Interviewer: What surface does this minibinder cover on its target, a bacterial integron gene cassette protein?

Designer: It covers a face of beta strands and the neighbouring loops, where hydrophobic side chains lie among polar and charged ones. The binder's third helix makes most of the contacts, with help from its second. Every structure and binding effect here is computed by a prediction model, not measured.

Interviewer: The target sequence is: MNQAIHFKTSMFDVSKEKENPINPIYGLSLLEWLRKKLEGRIDITEPDAEDWGWFSELEYEGNNYLIGACAFFEKGDDSTSEIEWVFQVHKHRNLKEKLFGQNKMTDSDGCFLFFKGLFDQEPGIKEVGVA

The 65-residue starting binder is: DEDLEEEVVELIKKSIGSKDFKEIKKSVIKIFIRNNGDNPEKFRKFLAQFFHEYMEIKMEKEDNQ

Modelled complex:
Amino acid sequence: MNQAIHFKTSMFDVSKEKENPINPIYGLSLLEWLRKKLEGRIDITEPDAEDWGWFSELEYEGNNYLIGACAFFEKGDDSTSEIEWVFQVHKHRNLKEKLFGQNKMTDSDGCFLFFKGLFDQEPGIKEVGVA
Amino acid sequence: DEDLEEEVVELIKKSIGSKDFKEIKKSVIKIFIRNNGDNPEKFRKFLAQFFHEYMEIKMEKEDNQ
Repeated sequence: MNQAIHFKTSMFDVSKEKENPINPIYGLSLLEWLRKKLEGRIDITEPDAEDWGWFSELEYEGNNYLIGACAFFEKGDDSTSEIEWVFQVHKHRNLKEKLFGQNKMTDSDGCFLFFKGLFDQEPGIKEVGVA
Repeated sequence: DEDLEEEVVELIKKSIGSKDFKEIKKSVIKIFIRNNGDNPEKFRKFLAQFFHEYMEIKMEKEDNQ
């Protein structure tokens, strides 16, 4: 089952990101860009840090999701080059849904497909794949 | 062939909480190289799968606490 999207882009200078206070892992730029791009359409929370990257939360078609972002970039790399990115989608389910096996994430999830389509159509984003 | 190897998944489950993310990432990359050699396209997919699986396992553990 596919719940992650990977791609290459040079759209963001990740070296200018606010530092992740947990690990030196970059990803904030993508989430900030998505928040601005989708303003007025989807309410995406201000990004926050994790040990594996950056994340935001959103509601899409009646379900709550966490979206995650990580740039494949190390301190000292060329921040103007094309960088590999991983974008992740996690569907939150409440206790009842989990207990009764309801509303599970699927390959046809609307939120996942929405972001896949967004990245597919973005001229500065290349080599989009799913995982 | 399309899913993460069971060895990688078990290593993540075993290591979350006792090793940091960078150590776990390094270990799973070694497994990938050992099993697949130098294959850039497979590696891109593998890394995306790893990042997602790490996140899912971590969130599942937090939900169960």

Each mutant is compared with the template, meaning the best binder so far. What happens with Arg44→His and Glu56→Tyr?

Designer: Predicted affinity falls sharply. Both sit in the third helix. Arg44 forms salt bridges with the target's Glu84 and Glu127 and a hydrogen bond to its His6, whereas histidine only grazes the surface. Glu56 hydrogen-bonds to target His90, while tyrosine finds no lasting partner. This mutant cannot separate the two losses.

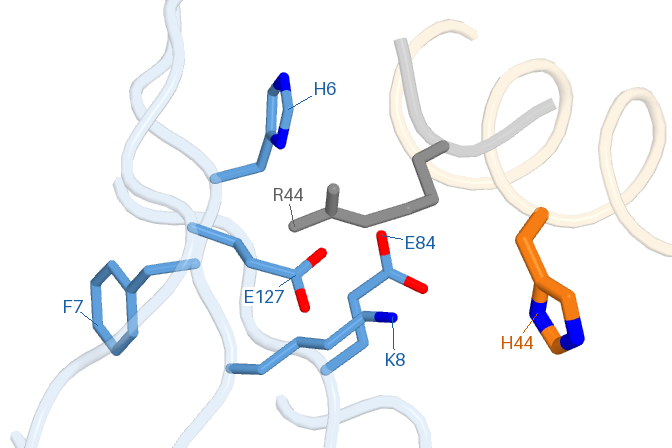
Arg44→His beside target His6, Glu84 and Glu127, with the old side chain gray, the new one orange and target residues blue. Throughout, dashed lines are the polar contacts of just the one model drawn; a bond that most other predictions lack is treated as absent in the text.

Interviewer: What about Ala48→Met, one helical turn from Arg44?

Designer: It is expected to hurt. Alanine rests against target His6 and Val86. Methionine reaches the target's His6, Phe72 and Glu84, but the binder shifts and, despite new hydrogen bonds elsewhere, its Arg44 loses hold of target His6. The site probably lacks room for a long side chain.

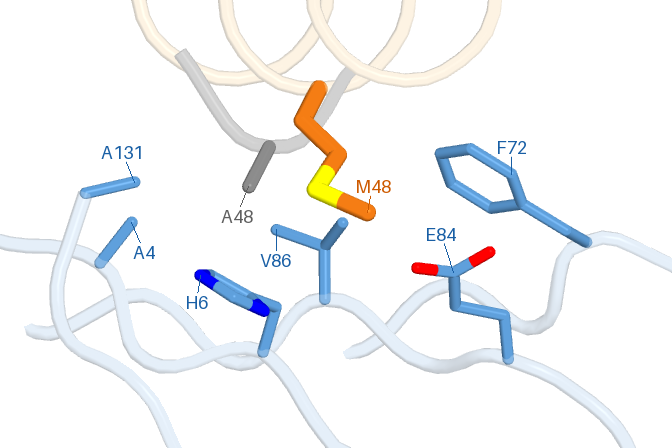
Ala48→Met among target His6, Phe72, Glu84 and Val86.

Interviewer: And Met55→Leu together with Glu56→Tyr?

Designer: That mutant underperforms badly in silico. Met55, further along the third helix, lies against target Trp52, Gln88 and His90, and leucine trades the last of these for target Leu66. Tyrosine gives up the hydrogen bond to target His90 and merely brushes the target's N-terminus.

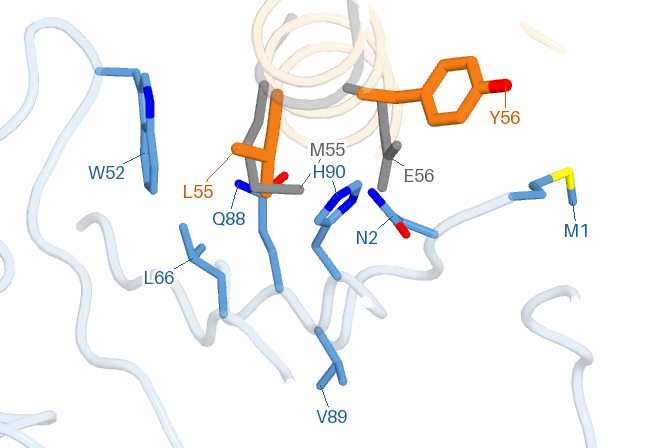
Met55→Leu and Glu56→Tyr with target Met1, Asn2, Trp52, Leu66 and His90.

Interviewer: How does Met55→Leu fare alone?

Designer: Predicted affinity is about unchanged, so the template stays. Leucine touches the same target residues as in the double mutant, which points to Glu56→Tyr as the damaging edit there.

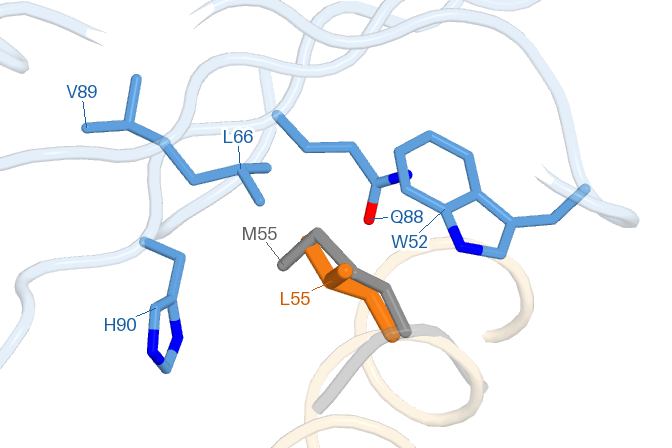
Met55→Leu near target Trp52, Leu66, Gln88 and His90.

Interviewer: And Met55→His?

Designer: It is expected to hurt greatly. The binder can no longer be placed reliably, so there are no new contacts to examine. Perhaps a rigid, polar ring fits poorly beside target Trp52, where methionine and leucine are both accepted.

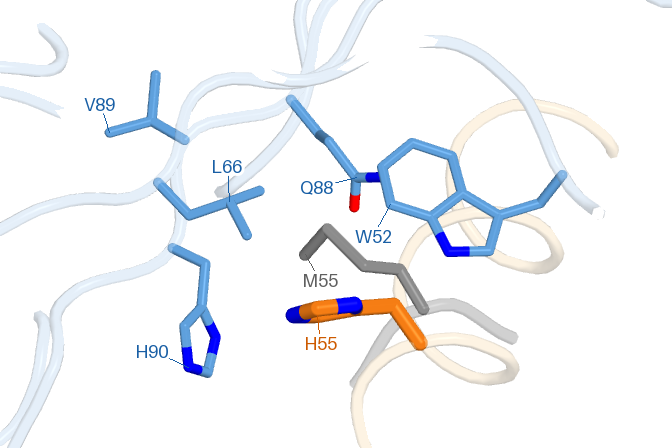
Met55→His with target Trp52, Gln88 and His90.

Interviewer: What comes of Phe51→Val with Met55→Pro?

Designer: Predicted affinity drops steeply, and the binding arrangement becomes uncertain. In the template, binder Phe51 reaches from the third helix to target Cys70 and Val86. Valine shrinks that side chain and proline tends to break helices, but neither effect is isolated here.

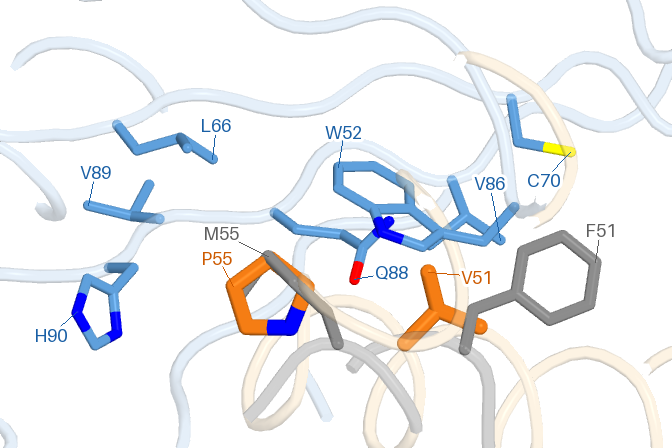
Phe51→Val and Met55→Pro, laid onto the template's pose, with target Trp52, Cys70, Val86 and His90.

Interviewer: What does Lys45→Leu do?

Designer: It underperforms in silico. The lysine, in the third helix, only skims target His6, Val130 and Ala131. Leucine settles against that alanine, but the binder's neighbouring Arg44 stops resting on target His6. The new contact may come at the expense of a more useful one.

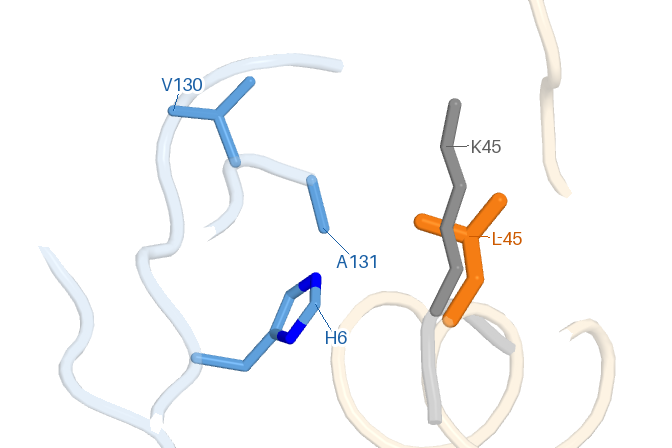
Lys45→Leu near target His6, Val130 and Ala131.

Interviewer: How about Glu56→Gln?

Designer: A large fall in affinity is predicted. Glutamine is similar in size but uncharged, and it hydrogen-bonds to the target's Asn2 instead of its His90. Binder Arg44 also loses its bond to target His6. The link to target His90 seems worth more than its replacement.

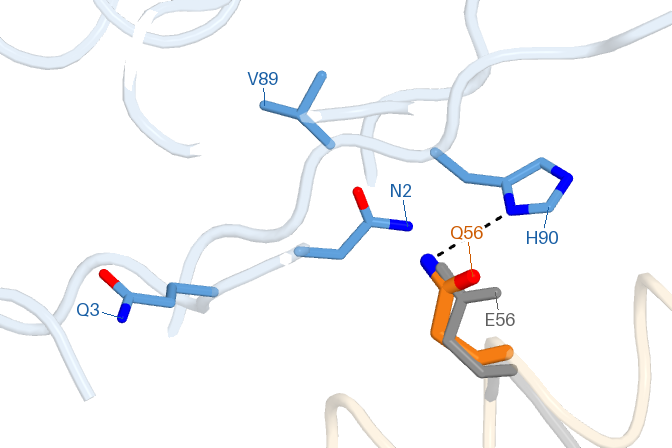
Glu56→Gln with target Asn2, Gln3 and His90.

Interviewer: And Gln49→Leu, in the middle of that helix?

Designer: This edit is expected to hurt severely. Glutamine lies against target Ala131, while leucine makes no consistent contact. Binder Arg44 again loosens from target His6, though binder Glu60 gains a salt bridge to target Lys98. These changes hardly explain so large a loss.

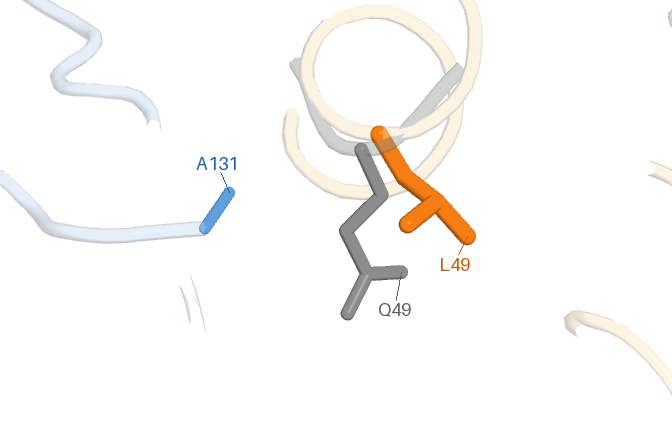
Gln49→Leu beside target Ala131.

Interviewer: What happens with Met55→Ala?

Designer: Predicted affinity rises, and this mutant becomes the template. Alanine keeps only the contact with target Trp52. However, the binder's His52 now lies against target His90 and hydrogen-bonds both to it and to the backbone of target Val89. Binder Glu56 sits less snugly on target His90 but retains its hydrogen bond. Removing bulk plausibly lets the binder's histidine reach the strand, an opening that leucine does not provide.

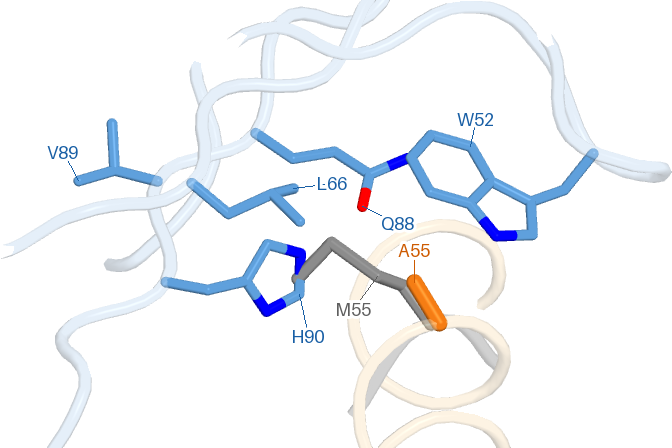
Met55→Ala with target Trp52, Gln88, Val89 and His90.

Interviewer: On that template, what about Phe51→Tyr with Tyr54→Lys?

Designer: The pair underperforms heavily in silico, with no dependable placement of the binder. In the template, Phe51 meets target Cys70, Phe72 and Val86, while Tyr54 leans on the target's Asp51 and Trp52 and hydrogen-bonds to the aspartate. Adding a hydroxyl to a hydrophobic patch could be costly, as could losing the ring at binder position 54.

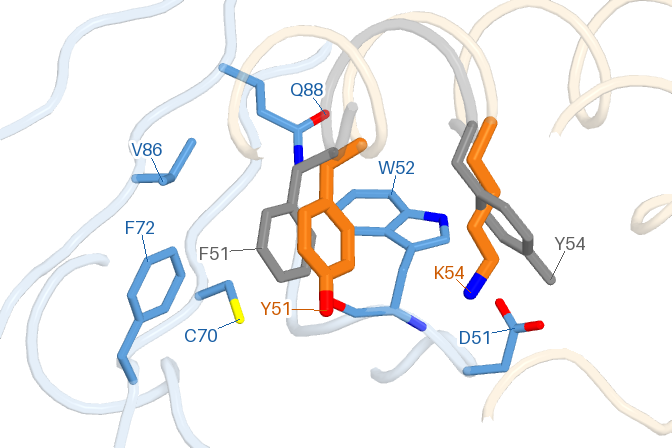
Phe51→Tyr and Tyr54→Lys, laid onto the template's pose, with target Asp51, Trp52, Cys70, Phe72 and Val86.

Interviewer: And Asp1→Ala combined with Lys45→Leu?

Designer: Predicted affinity falls a long way. Asp1, at the binder's loop end, has no regular partner, and alanine scarcely reaches target Asn2. Leucine touches target Ala131, as lysine does in this template. Binder Phe21 and Phe51 gain contacts, but binder His52 loses both its new hydrogen bonds and Arg44 eases off target His6. Those indirect losses may be the cause, though each edit's share is unclear.

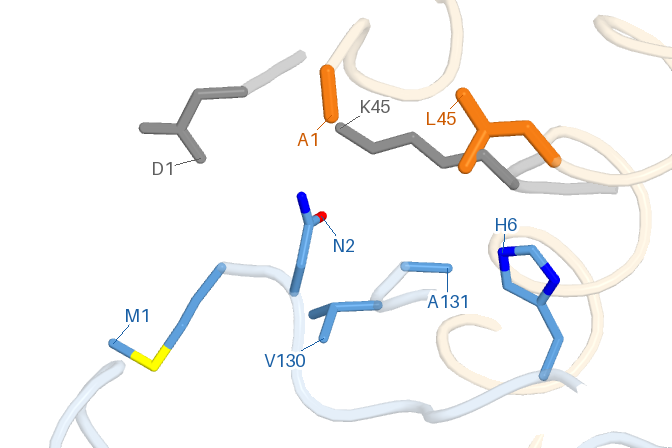
Asp1→Ala and Lys45→Leu with target Asn2, His6 and Ala131.

Interviewer: How do Ile33→Lys and Glu56→Ser fare?

Designer: Together they are expected to hurt. Position 33, in the binder's second helix, makes no stable target contact with either side chain, and serine preserves the hydrogen bond to target His90. The contacts leave this result unexplained.

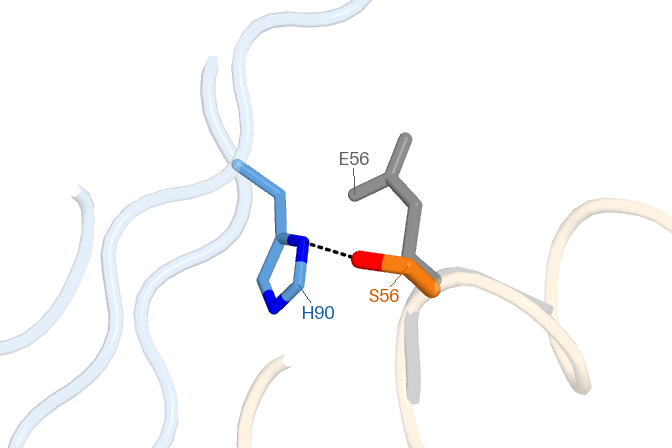
Glu56→Ser beside target His90.

Interviewer: What about Met59→Asn, late in the third helix?

Designer: The mutant underperforms by a wide margin in silico. Methionine rests against target His90, whereas the shorter, polar asparagine only grazes target Leu66. That histidine's ring appears to favor a nonpolar neighbour as well as hydrogen-bond partners.

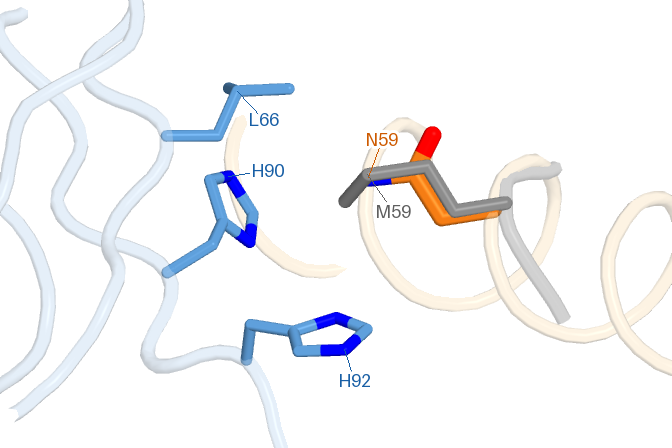
Met59→Asn near target Leu66, His90 and His92.

Interviewer: And Arg44→Ala?

Designer: Predicted affinity falls. Alanine can supply neither the salt bridges to target Glu84 and Glu127 nor the hydrogen bond to target His6. A new salt bridge from binder Lys25 to target Glu74 may offset part of the loss.

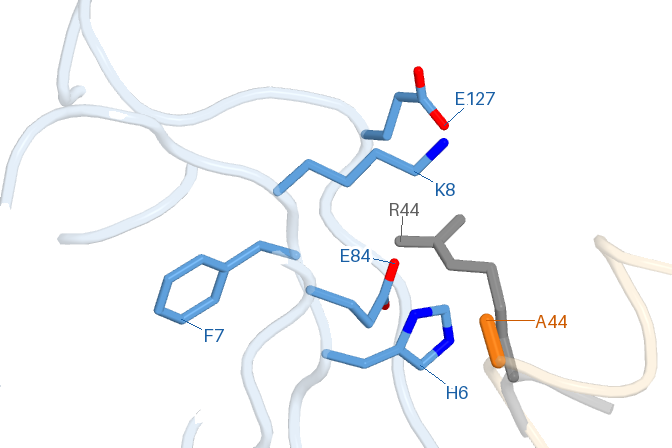
Arg44→Ala with target His6, Lys8, Glu84 and Glu127.

Interviewer: How does Arg44→His do by itself?

Designer: It is expected to hurt a great deal. Histidine touches target His6, Phe72 and Glu84, yet makes none of arginine's salt bridges or hydrogen bonds. It covers more of the target than alanine and fares worse, which suggests that this site rewards charge and reach over bulk.

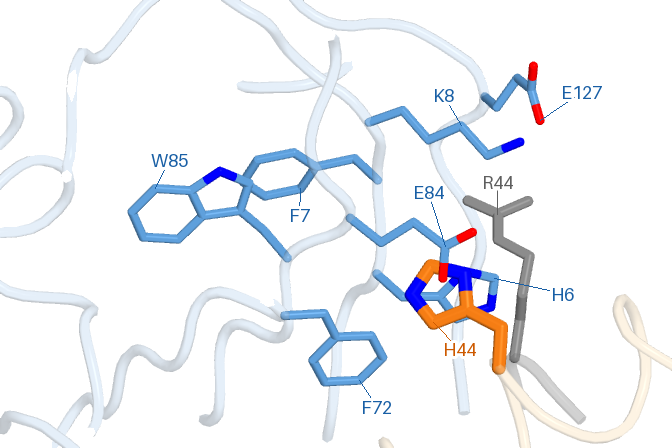
Arg44→His with target His6, Phe72, Glu84 and Glu127.

Interviewer: What comes of Lys22→Asn with Lys61→Ile?

Designer: This mutant outperforms the template in silico, and both edits are carried forward. In the second helix, Lys22's salt bridge to target Glu74 gives way to a hydrogen bond between the new asparagine and Asn23 in a target loop. Amides pair well because each can donate and accept. Position 61, in the third helix, has no persistent target contact before or after, but neither edit can be credited alone.

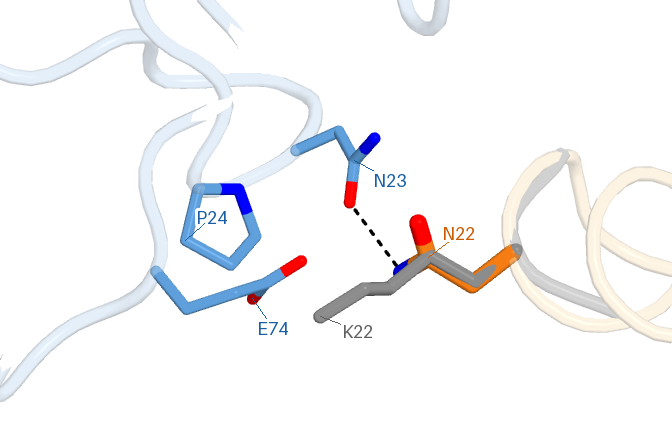
Lys22→Asn near target Asn23, Pro24 and Glu74.

Interviewer: And Phe51→Val by itself?

Designer: Predicted affinity holds roughly level, and the template keeps phenylalanine. Valine retains target Phe72 and exchanges the target's Cys70 and Val86 for its Gln88, while binder Asn22 loses its bond to target Asn23. A smaller hydrophobic residue seems acceptable. That makes proline the likelier culprit in the earlier pairing, although the template differs.

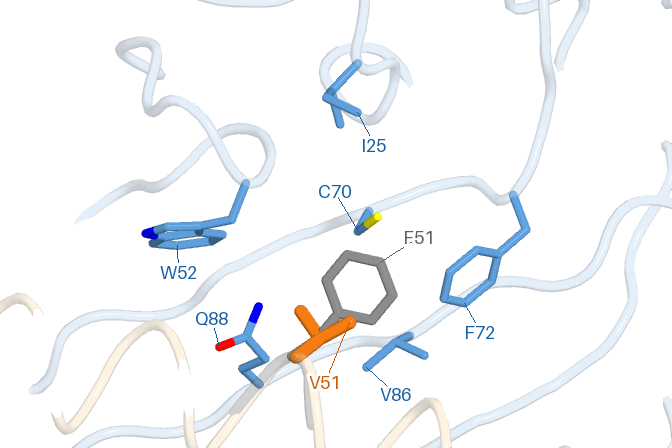
Phe51→Val among target Cys70, Phe72, Val86 and Gln88.

Interviewer: Which design is best overall?

Designer: The one carrying Lys22→Asn, Met55→Ala and Lys61→Ile. It far outperforms the start in silico, and its interface is predicted with confidence. Its sequence is: DEDLEEEVVELIKKSIGSKDFNEIKKSVIKIFIRNNGDNPEKFRKFLAQFFHEYAEIKMEIEDNQ

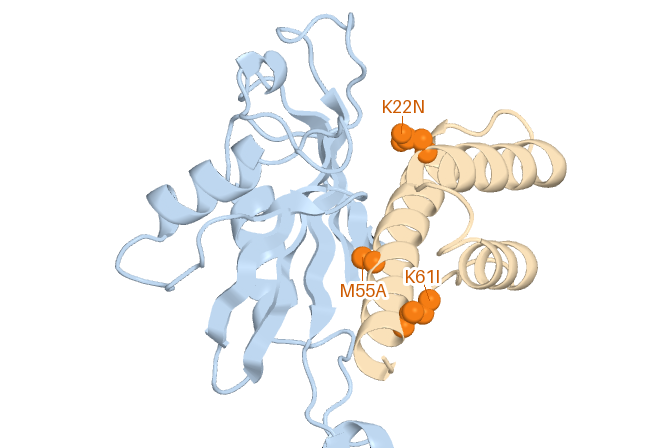
The final complex, with the target pale blue, the binder pale orange and side chains that differ from the start as orange spheres.

Interviewer: So what does this target want from a binder?

Designer: The predictions favor a helix anchored at two sites. At one, binder Arg44 offers a long, positive side chain to target Glu84, Glu127 and His6. At the other, target His90 receives hydrogen bonds from binder His52 and Glu56, and nonpolar cover from binder Met59. Between them, the preference is for alanine at binder positions 48 and 55, lysine at 45, glutamine at 49, and a hydrophobic residue, phenylalanine or valine, at 51. The binder's aromatic Phe21 and Tyr54 cover the loop holding target Asp51 and Trp52, though neither is varied alone, and binder Asn22 and Ile61 are favored as a pair.

The predictions argue against shortening the binder's Arg44 or Met59, replacing its Glu56, or putting leucine at 45 or 49. They also disfavor bulk at 48 and histidine, or probably proline, at 55. At those two positions, a small side chain appears to let the neighbouring residues reach the target.